The target is a bacterial ketosteroid isomerase homolog.

Target sequence: MNESTPEPSESDVLTAASAIVDAFAATDTQSYFSRFAEDASFVFHPEARRLNTRAEYEREWASWLADGWSVAACASSDQLVQTFPGGAVFSHTVDTTVNTADGRESYRERESIVFRRLGDGELIAIHEHLSTVPDPADGSSALGPSADESTPDTEEVPQ

Starting binder: SEALIALLGGKDSYYAQQMRFYLHYPKRKLRRELREAPDDDGYRKRRLEERIAIVDEMLAALR

Predicted structure:
């Protein structure tokens, strides 16, 4: 009896993740949500509660679209794939630019996506977690008072 | 304002971006509430409009 549970390949995970990123970047509602399980869950840092179903996220997304929100760009970097029997964790940094009724805004986030491998080998996302990423180049809290010399000639002040 | 932006490290700093993000996100929720408010509930509509205007004033200070 063969008891091994198939693992996805790293290539299949990268392809599945790229499809999510591309559909998000295109603001393609049908393509984007088709890649998540009905019982998928989502943690978004400005959302007070975890969204516990795809339908809950679809409701928020529809509300955002109704308000004039769309994605102008979404760039994935610093990707990591970790496979295991039956699924994978995909981690990356995302730089997202959105259109809003009030103009464009850009954000950097860390995202983890958990995939389940289906019986036909297709990957479906079951969980997405987004958090913020402080930009080290901002310098606001990188070093304490003992860092380098005085910075009175520098326009930035440490936090 | 210019003083606030300088304190945060510039208009493109992480802190300024995060503050704007955390104002835009609830603004979208307020605008949904305004769209869903009954047409005959003028008091609720005015209160929602006032809250949105305050958020817009805060966003303007961060640009």
């Amino acid at each position: 009896m063969n008891e091994s549970t198939p693992e996805p390949s790293e290539s299949d995970v990268l392809t599945a993740a790229s499809a999510i990123v591309d559909a998000f970047a295109a603001t393609d509602t049908q393509s984007y949500f088709s890649r998540f399980a009905e019982d998928a869950s989502f943690v978004f840092h400005p959302e007070a509660r975890r969204l516990n179903t795809r339908a809950e996220y679809e409701r928020e997304w529809a509300s955002w679209l109704a308000d004039g929100w769309s994605v102008a760009a979404c760039a994935s970097s610093d990707q990591l794939v970790q496979t295991f029997p039956g699924g994978a964790v995909f981690s990356h940094t995302v730089d997202t630019t959105v259109n809003t009724a009030d103009g464009r805004e850009s954000y950097r986030e860390r995202e983890s996506i958990v995939f389940r491998r289906l019986g036909d080998g297709e990957l479906i996302a079951i969980h997405e977690h987004l958090s913020t990423v402080p930009d080290p180049a901002d310098g606001s809290s990188a070093l304490g008072p003992s860092a380098d010399e005085s910075t009175p000639d520098t326009e930035e002040v440490p936090q | 304002s210019e003083a606030l932006i300088a304190l945060l490290g510039g208009k493109d700093s992480y802190y300024a971006q995060q503050m704007r993000f955390y104002l835009h996100y609830p603004k979208r929720k307020l605008r949904r509430e305004l769209r869903e408010a009954p047409d005959d509930d003028g008091y609720r509509k005015r209160r929602l409009e006032e809250r949105i205007a305050i958020v817009d004033e805060m966003l303007a200070a961060l640009r």

All structures and outcomes here are predictions from a structural model, plausible but never measured.

## Round 1: R28K/R32P

Binder R28 rests against target W64, D67 and W69, while binder R32 pairs with target E60. What does R28K/R32P do?

Prediction: Predicted binding is greatly reduced, and no reliable complex emerges. Proline probably disrupts helix 2, the binder's contact helix, though either swap could contribute.

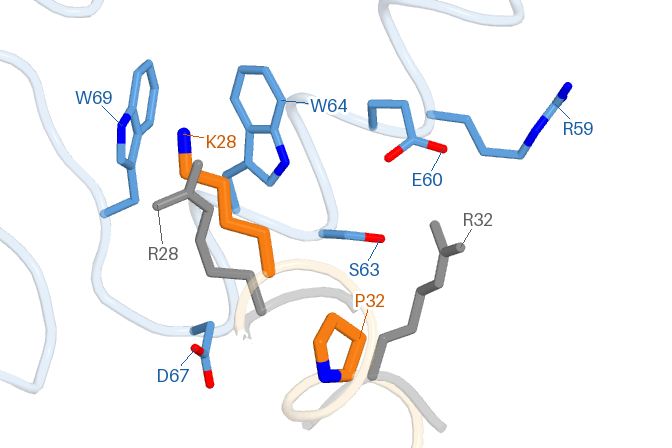
R28K/R32P near target E60, W64, D67 and W69, with old side chains gray, new ones orange and target residues blue. Throughout, dashed lines are the polar contacts of just the one model drawn; only those that persist from model to model count as bonds in the text.

## Round 2: Y22D/R31H

Binder Y22 hydrogen-bonds to target H45 and touches P46; binder R31 forms a salt bridge with target D67. How does Y22D/R31H fare?

Prediction: The pair is predicted to be strongly deleterious. The binder's placement becomes uncertain, perhaps because both an aromatic contact and a dependable positive charge disappear.

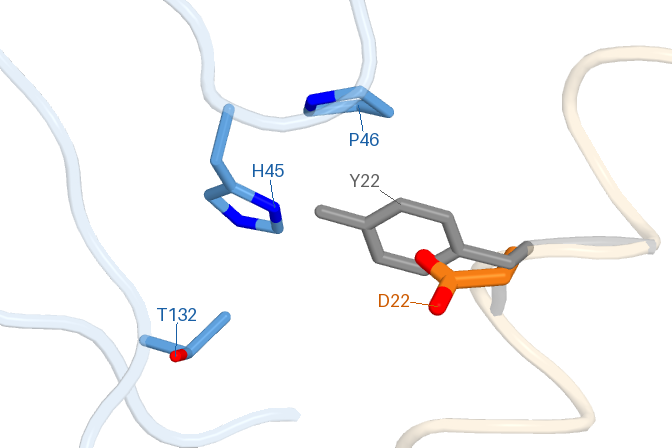
Y22D, overlaid on the earlier pose, beside target H45 and P46.

## Round 3: D12N/Y25Q

Binder D12 has no lasting target contact, while Y25 meets target P46 and W64 and hydrogen-bonds to E47. What follows from D12N/Y25Q?

Prediction: It is predicted to weaken binding sharply, leaving no clear pose. Glutamine probably cannot replace the ring's broad surface, although the swaps are not separated.

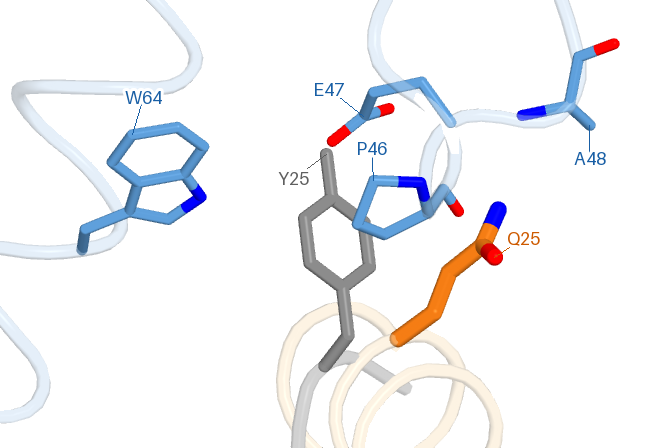
Y25Q beside target P46, E47 and W64.

## Round 4: L7A/F21H

Binder L7, in helix 1, lacks a steady target partner; F21 lies against target H45, P46 and Y107. What about L7A/F21H?

Prediction: Predicted binding is much reduced, with no settled arrangement. Histidine may be too polar for this patch, or alanine may loosen the binder's fold.

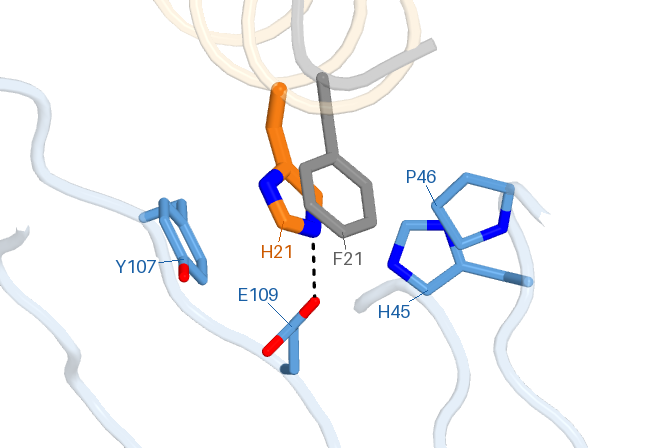
F21H beside target H45, P46 and Y107.

## Round 5: Y22F

Binder Y22 hydrogen-bonds to both the backbone and side chain of target H45. What happens when Y22F removes just its hydroxyl?

Prediction: The swap is predicted to be deleterious. The complex becomes uncertain despite the retained ring, suggesting that the hydroxyl helps position the binder.

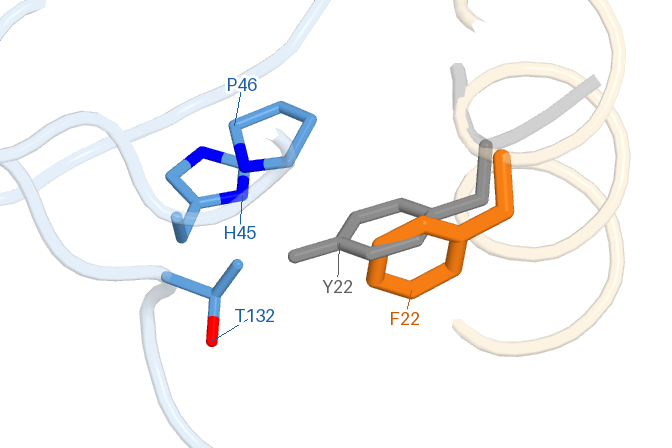
Y22F near target H45, P46 and T132.

## Round 6: R20N/E36Y

Binder R20 pairs with target E105, and binder E36 only grazes target R59. Where does R20N/E36Y lead?

Prediction: Predicted binding is severely reduced. No trustworthy pose remains, possibly because short, neutral asparagine cannot keep the salt bridge; the new tyrosine may also contribute.

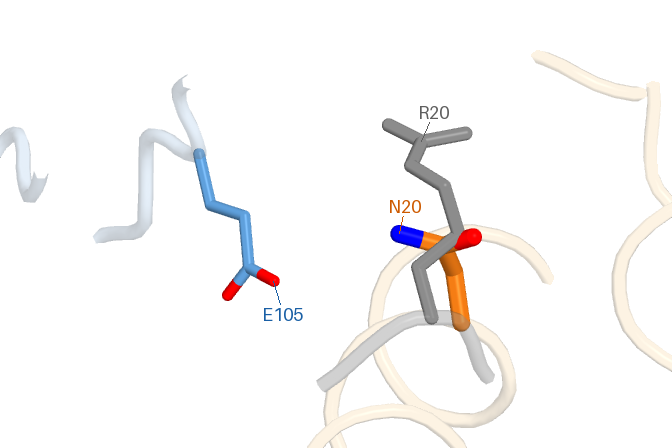
R20N beside target E105.

## Round 7: Y14V/R35K

Binder Y14 contacts target T132, V133 and P134; binder R35 bonds with target S63 and D67. How does Y14V/R35K compare?

Prediction: It is predicted to be highly deleterious, and the docking is unresolved. Valine lacks tyrosine's reach and lysine offers fewer hydrogen bonds than arginine, so either could matter.

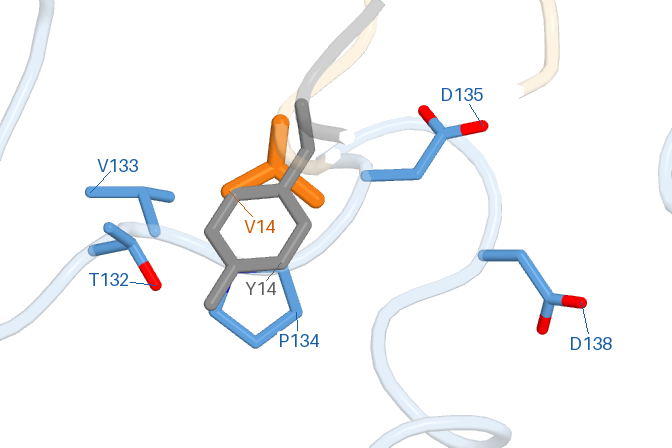
Y14V near target T132, V133 and P134.

## Round 8: S13H

Binder S13 sits in a loop without a regular target contact. What does S13H bring?

Prediction: Predicted binding is reduced. The histidine hydrogen-bonds to target D135, but binder Q18 loses target T132 and binder Y22 loses its bond to the target H45 backbone. Those losses may outweigh the gain.

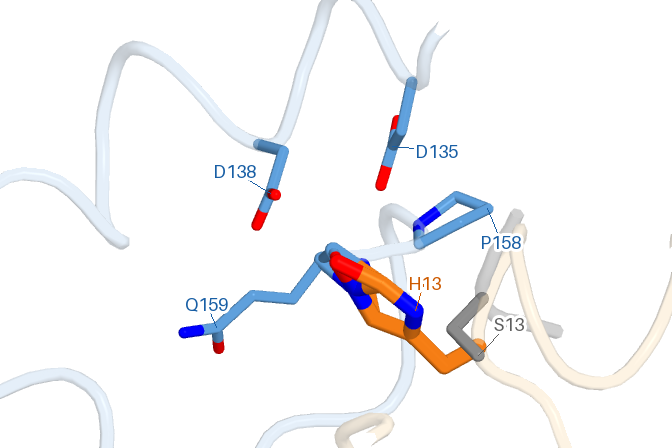
S13H near target D135 and D138.

## Round 9: S13E/K29F

Binder S13 has no steady partner, whereas K29 bridges target E47 and E60. What comes of S13E/K29F?

Prediction: Together they are predicted to weaken binding greatly, with no dependable placement. Removing a positive charge and adding a negative one probably suits this acidic surface poorly.

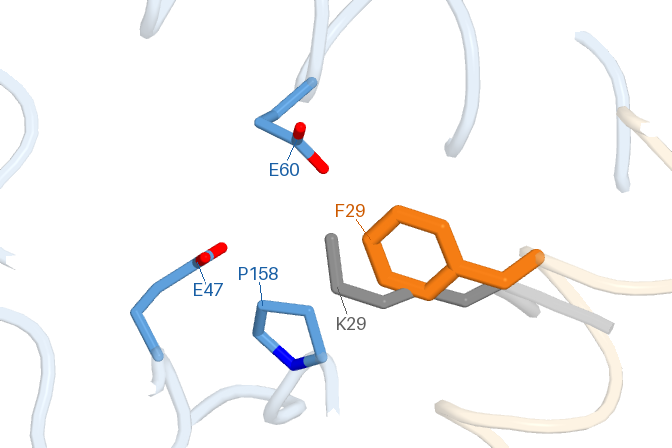
K29F near target E47 and E60.

## Round 10: H24K/V55I

Binder H24 touches target D102 and hydrogen-bonds to E105; binder V55, in helix 3, makes no lasting contact. What does H24K/V55I change?

Prediction: The pair is predicted to be deleterious. Binder K24 forms a salt bridge with target E105 while binder R20 loses its own, suggesting competition. Binder R31 also gains a bridge to target D102.

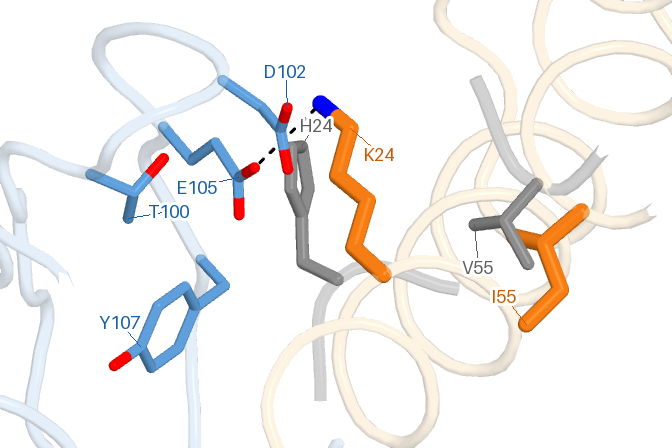
H24K/V55I with target D102 and E105.

## Round 11: Y22L

Binder Y22 lies against target H45 and P46, hydrogen-bonding to the former. How does Y22L do?

Prediction: Predicted binding is reduced, and the pose is uncertain. Leucine, like phenylalanine, has no hydroxyl, again suggesting that hydrophobic contact alone is insufficient.

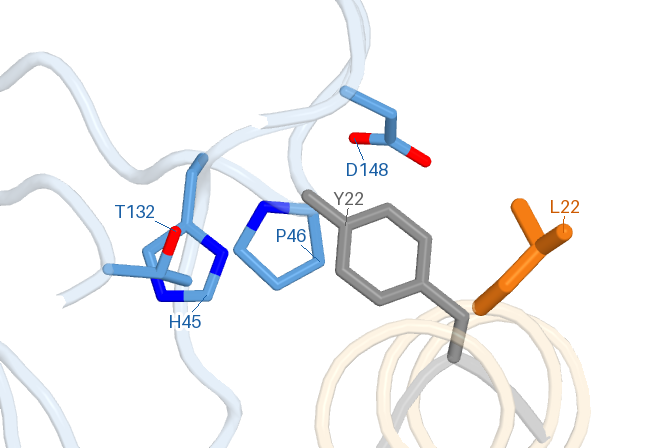
Y22L beside target H45 and P46.

## Round 12: Y15R/R46A

Neither binder Y15, in helix 2, nor R46, in helix 3, consistently meets the target. What follows from Y15R/R46A?

Prediction: Predicted binding is improved, and this replaces the starting design as the running best. The binder shifts: its R15 pairs with target D138, its Y14 reaches target D135, and its Q18 slips from target T132. The new salt bridge may help, but neither swap is tested alone.

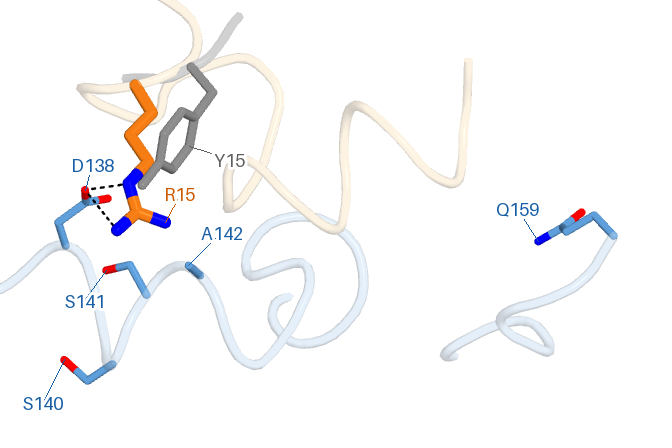
Y15R near target D138 and S140.

## Round 13: R20D/Y25I

Binder R20 pairs with target E105, and binder Y25 contacts target P46, E47 and W64. What about R20D/Y25I?

Prediction: This is predicted to weaken binding drastically. No convincing complex forms; aspartate probably repels target E105, while isoleucine lacks tyrosine's ring and hydroxyl.

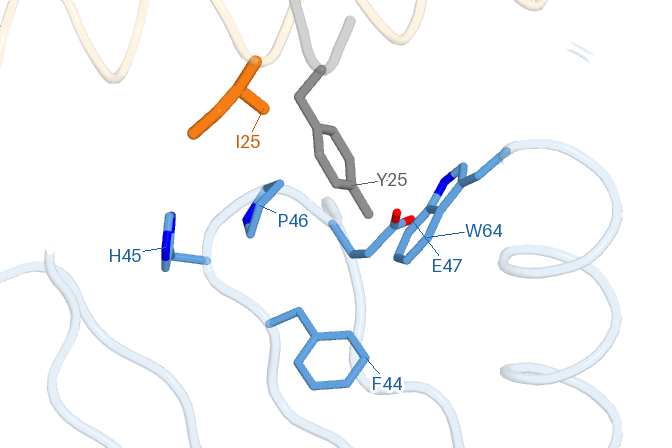
Y25I beside target P46, E47 and W64.

## Round 14: Q18N/R28M

Binder Q18 now only brushes target H45, Y107, R108 and T132; binder R28 lies across target W64, D67 and W69. How does Q18N/R28M fare?

Prediction: The pair is predicted to be beneficial and joins the running best. In a shifted pose, binder N18 meets target T132 and binder M28 keeps arginine's partners, though binder Y14 loses a hydrogen bond to the target V133 backbone. Methionine may suit the tryptophans better, but the credit cannot be divided.

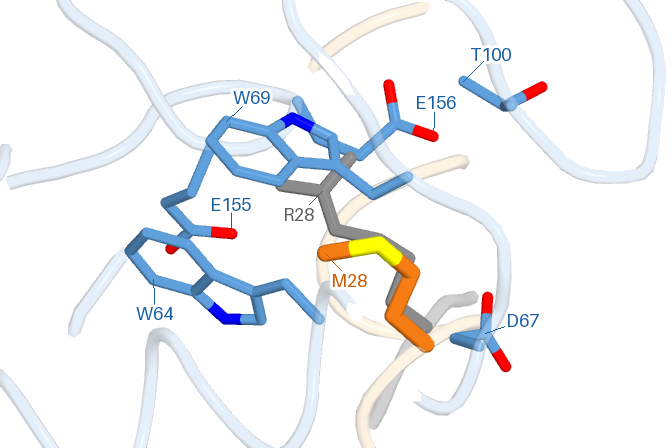
R28M beside target W64, D67 and W69.

## Round 15: H24N

Binder H24 touches and hydrogen-bonds to target E105. What does H24N do?

Prediction: It is predicted to strengthen binding and is carried forward. Asparagine scarcely reaches target E105, so the contacts do not explain the gain. Unlike lysine, it leaves binder R20's salt bridge intact.

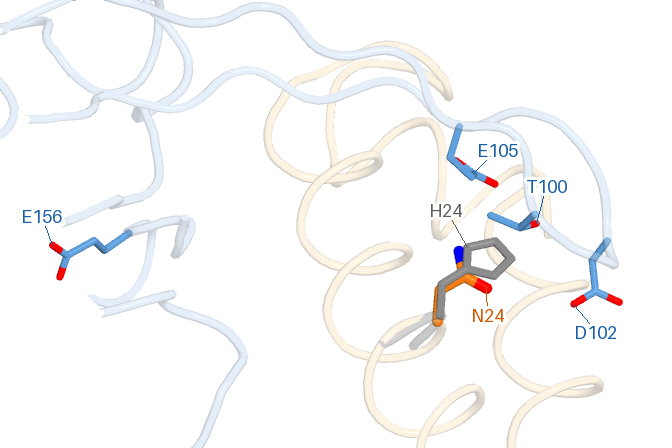
H24N near target D102 and E105.

## Round 16: F21V

Binder F21 nestles against target H45, P46 and Y107. What happens with F21V?

Prediction: Predicted binding is reduced. Valine keeps those partners, but the pose moves and binder Q17 trades target S106 for Y107. The smaller side chain may fill the site less well.

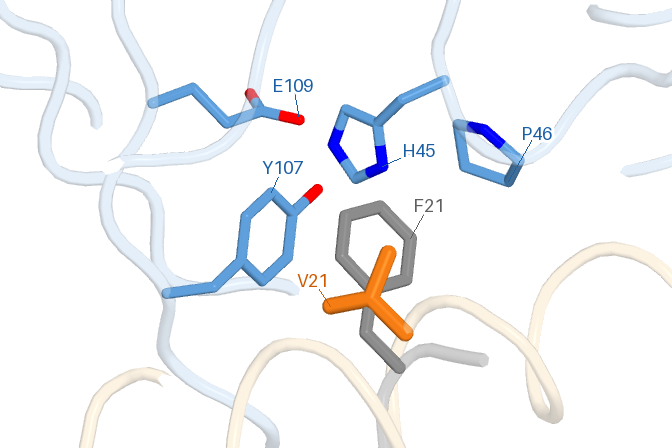
F21V beside target H45, P46 and Y107.

## Round 17: F21V/V55I

Binder F21 occupies that same patch, while V55 has no steady target partner. What does F21V/V55I give?

Prediction: Predicted binding is essentially unchanged, so the running best stays. The pose shifts, with binder V21 touching target P46, Y107 and Q159. V55I seems to offset valine's cost without a lasting contact of its own, for reasons that remain unclear.

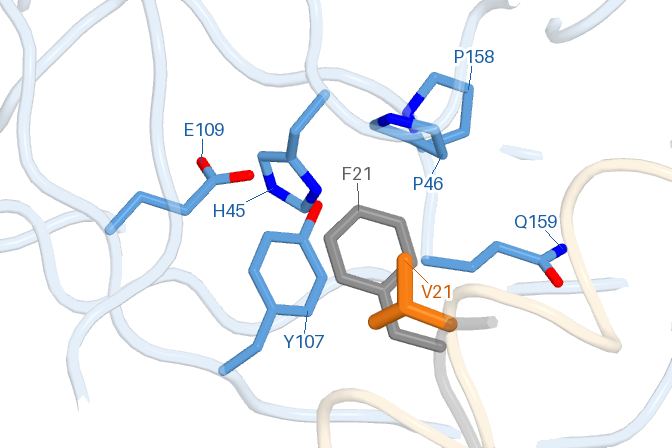
F21V near target P46, Y107 and Q159.

## Round 18: I5L/P26G

Binder I5, in helix 1, and P26, in helix 2, make no persistent target contacts. How does I5L/P26G compare?

Prediction: The pair is predicted to be neutral and is not kept. Neither new residue engages the target, which probably explains the indifference.

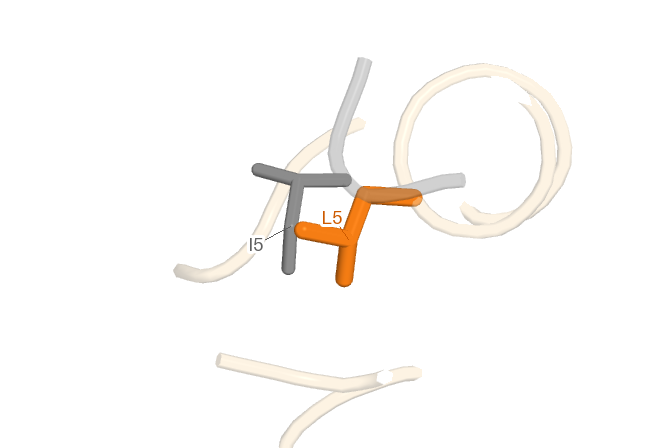
I5L, with no target residue close enough to draw.

## Round 19: R20T/R31K

Binder R20 pairs with target E105, and binder R31 with target D67 and D102. Where does R20T/R31K lead?

Prediction: Predicted binding is greatly reduced. Binder T20 hardly reaches target E105, and binder K31 touches target D67 without either salt bridge. Binder N24 gains a hydrogen bond to target E105, but binder Q17 and M28 lose contacts. The missing salt bridges are the likely cause.

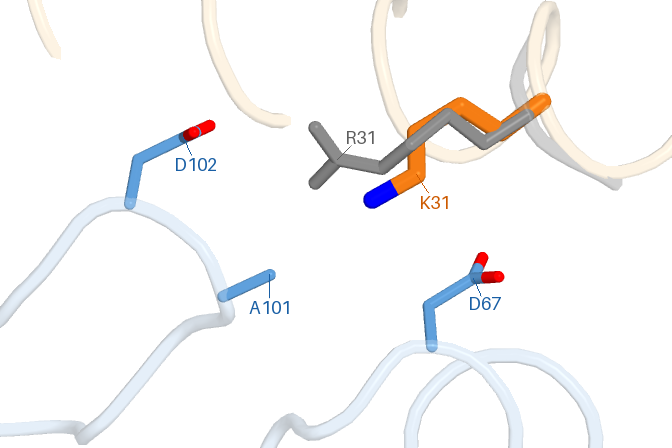
R31K near target D67 and D102.

## What this target wants

The overall best carries Y15R/Q18N/H24N/R28M/R46A, and its predicted binding is greatly improved over the start, with a confidently modelled interface.

Final binder: SEALIALLGGKDSYRAQNMRFYLNYPKMKLRRELREAPDDDGYRKARLEERIAIVDEMLAALR

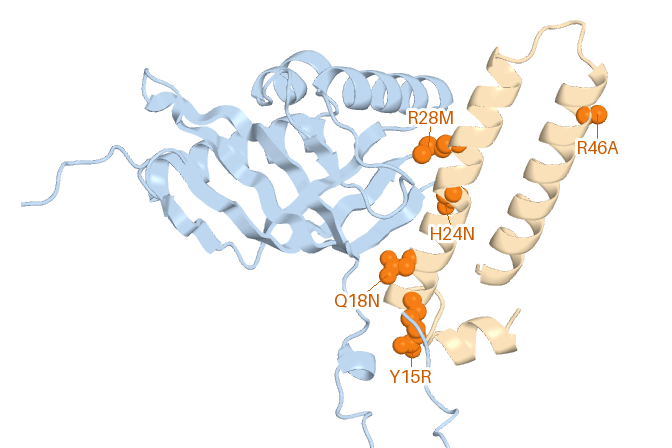
The final complex, with the target pale blue, the binder pale orange and side chains that differ from the start as orange spheres.

The predictions favor an interface carried by binder helix 2, with aromatic residues at its center. F21, Y22 and Y25 gather around target P46, while binder Y14 reaches target R108, V133, D135 and P136. Single swaps support a hydroxyl-bearing ring at position 22 and phenylalanine at 21, although valine is tolerated there alongside V55I.

Around this center, they favor long, positive side chains facing target acids: binder R20 for target E105, K27 for D102, K29 for E47 and E60, R31 for D67 and D102, R32 for E60, and R35 for D67. Small, neutral asparagine is preferred at binder position 24. Binder M28 against the target tryptophans, N18 against target T132, and R15, which ends up against target D135, also appear favorable, though each arrived in a paired swap.

The predictions argue against removing the hydroxyl of binder Y22. With less certainty about individual swaps, they also disfavor losing the rings at binder positions 14 and 25, removing or reversing the charges that form salt bridges, placing lysine at 24, and putting proline at 32.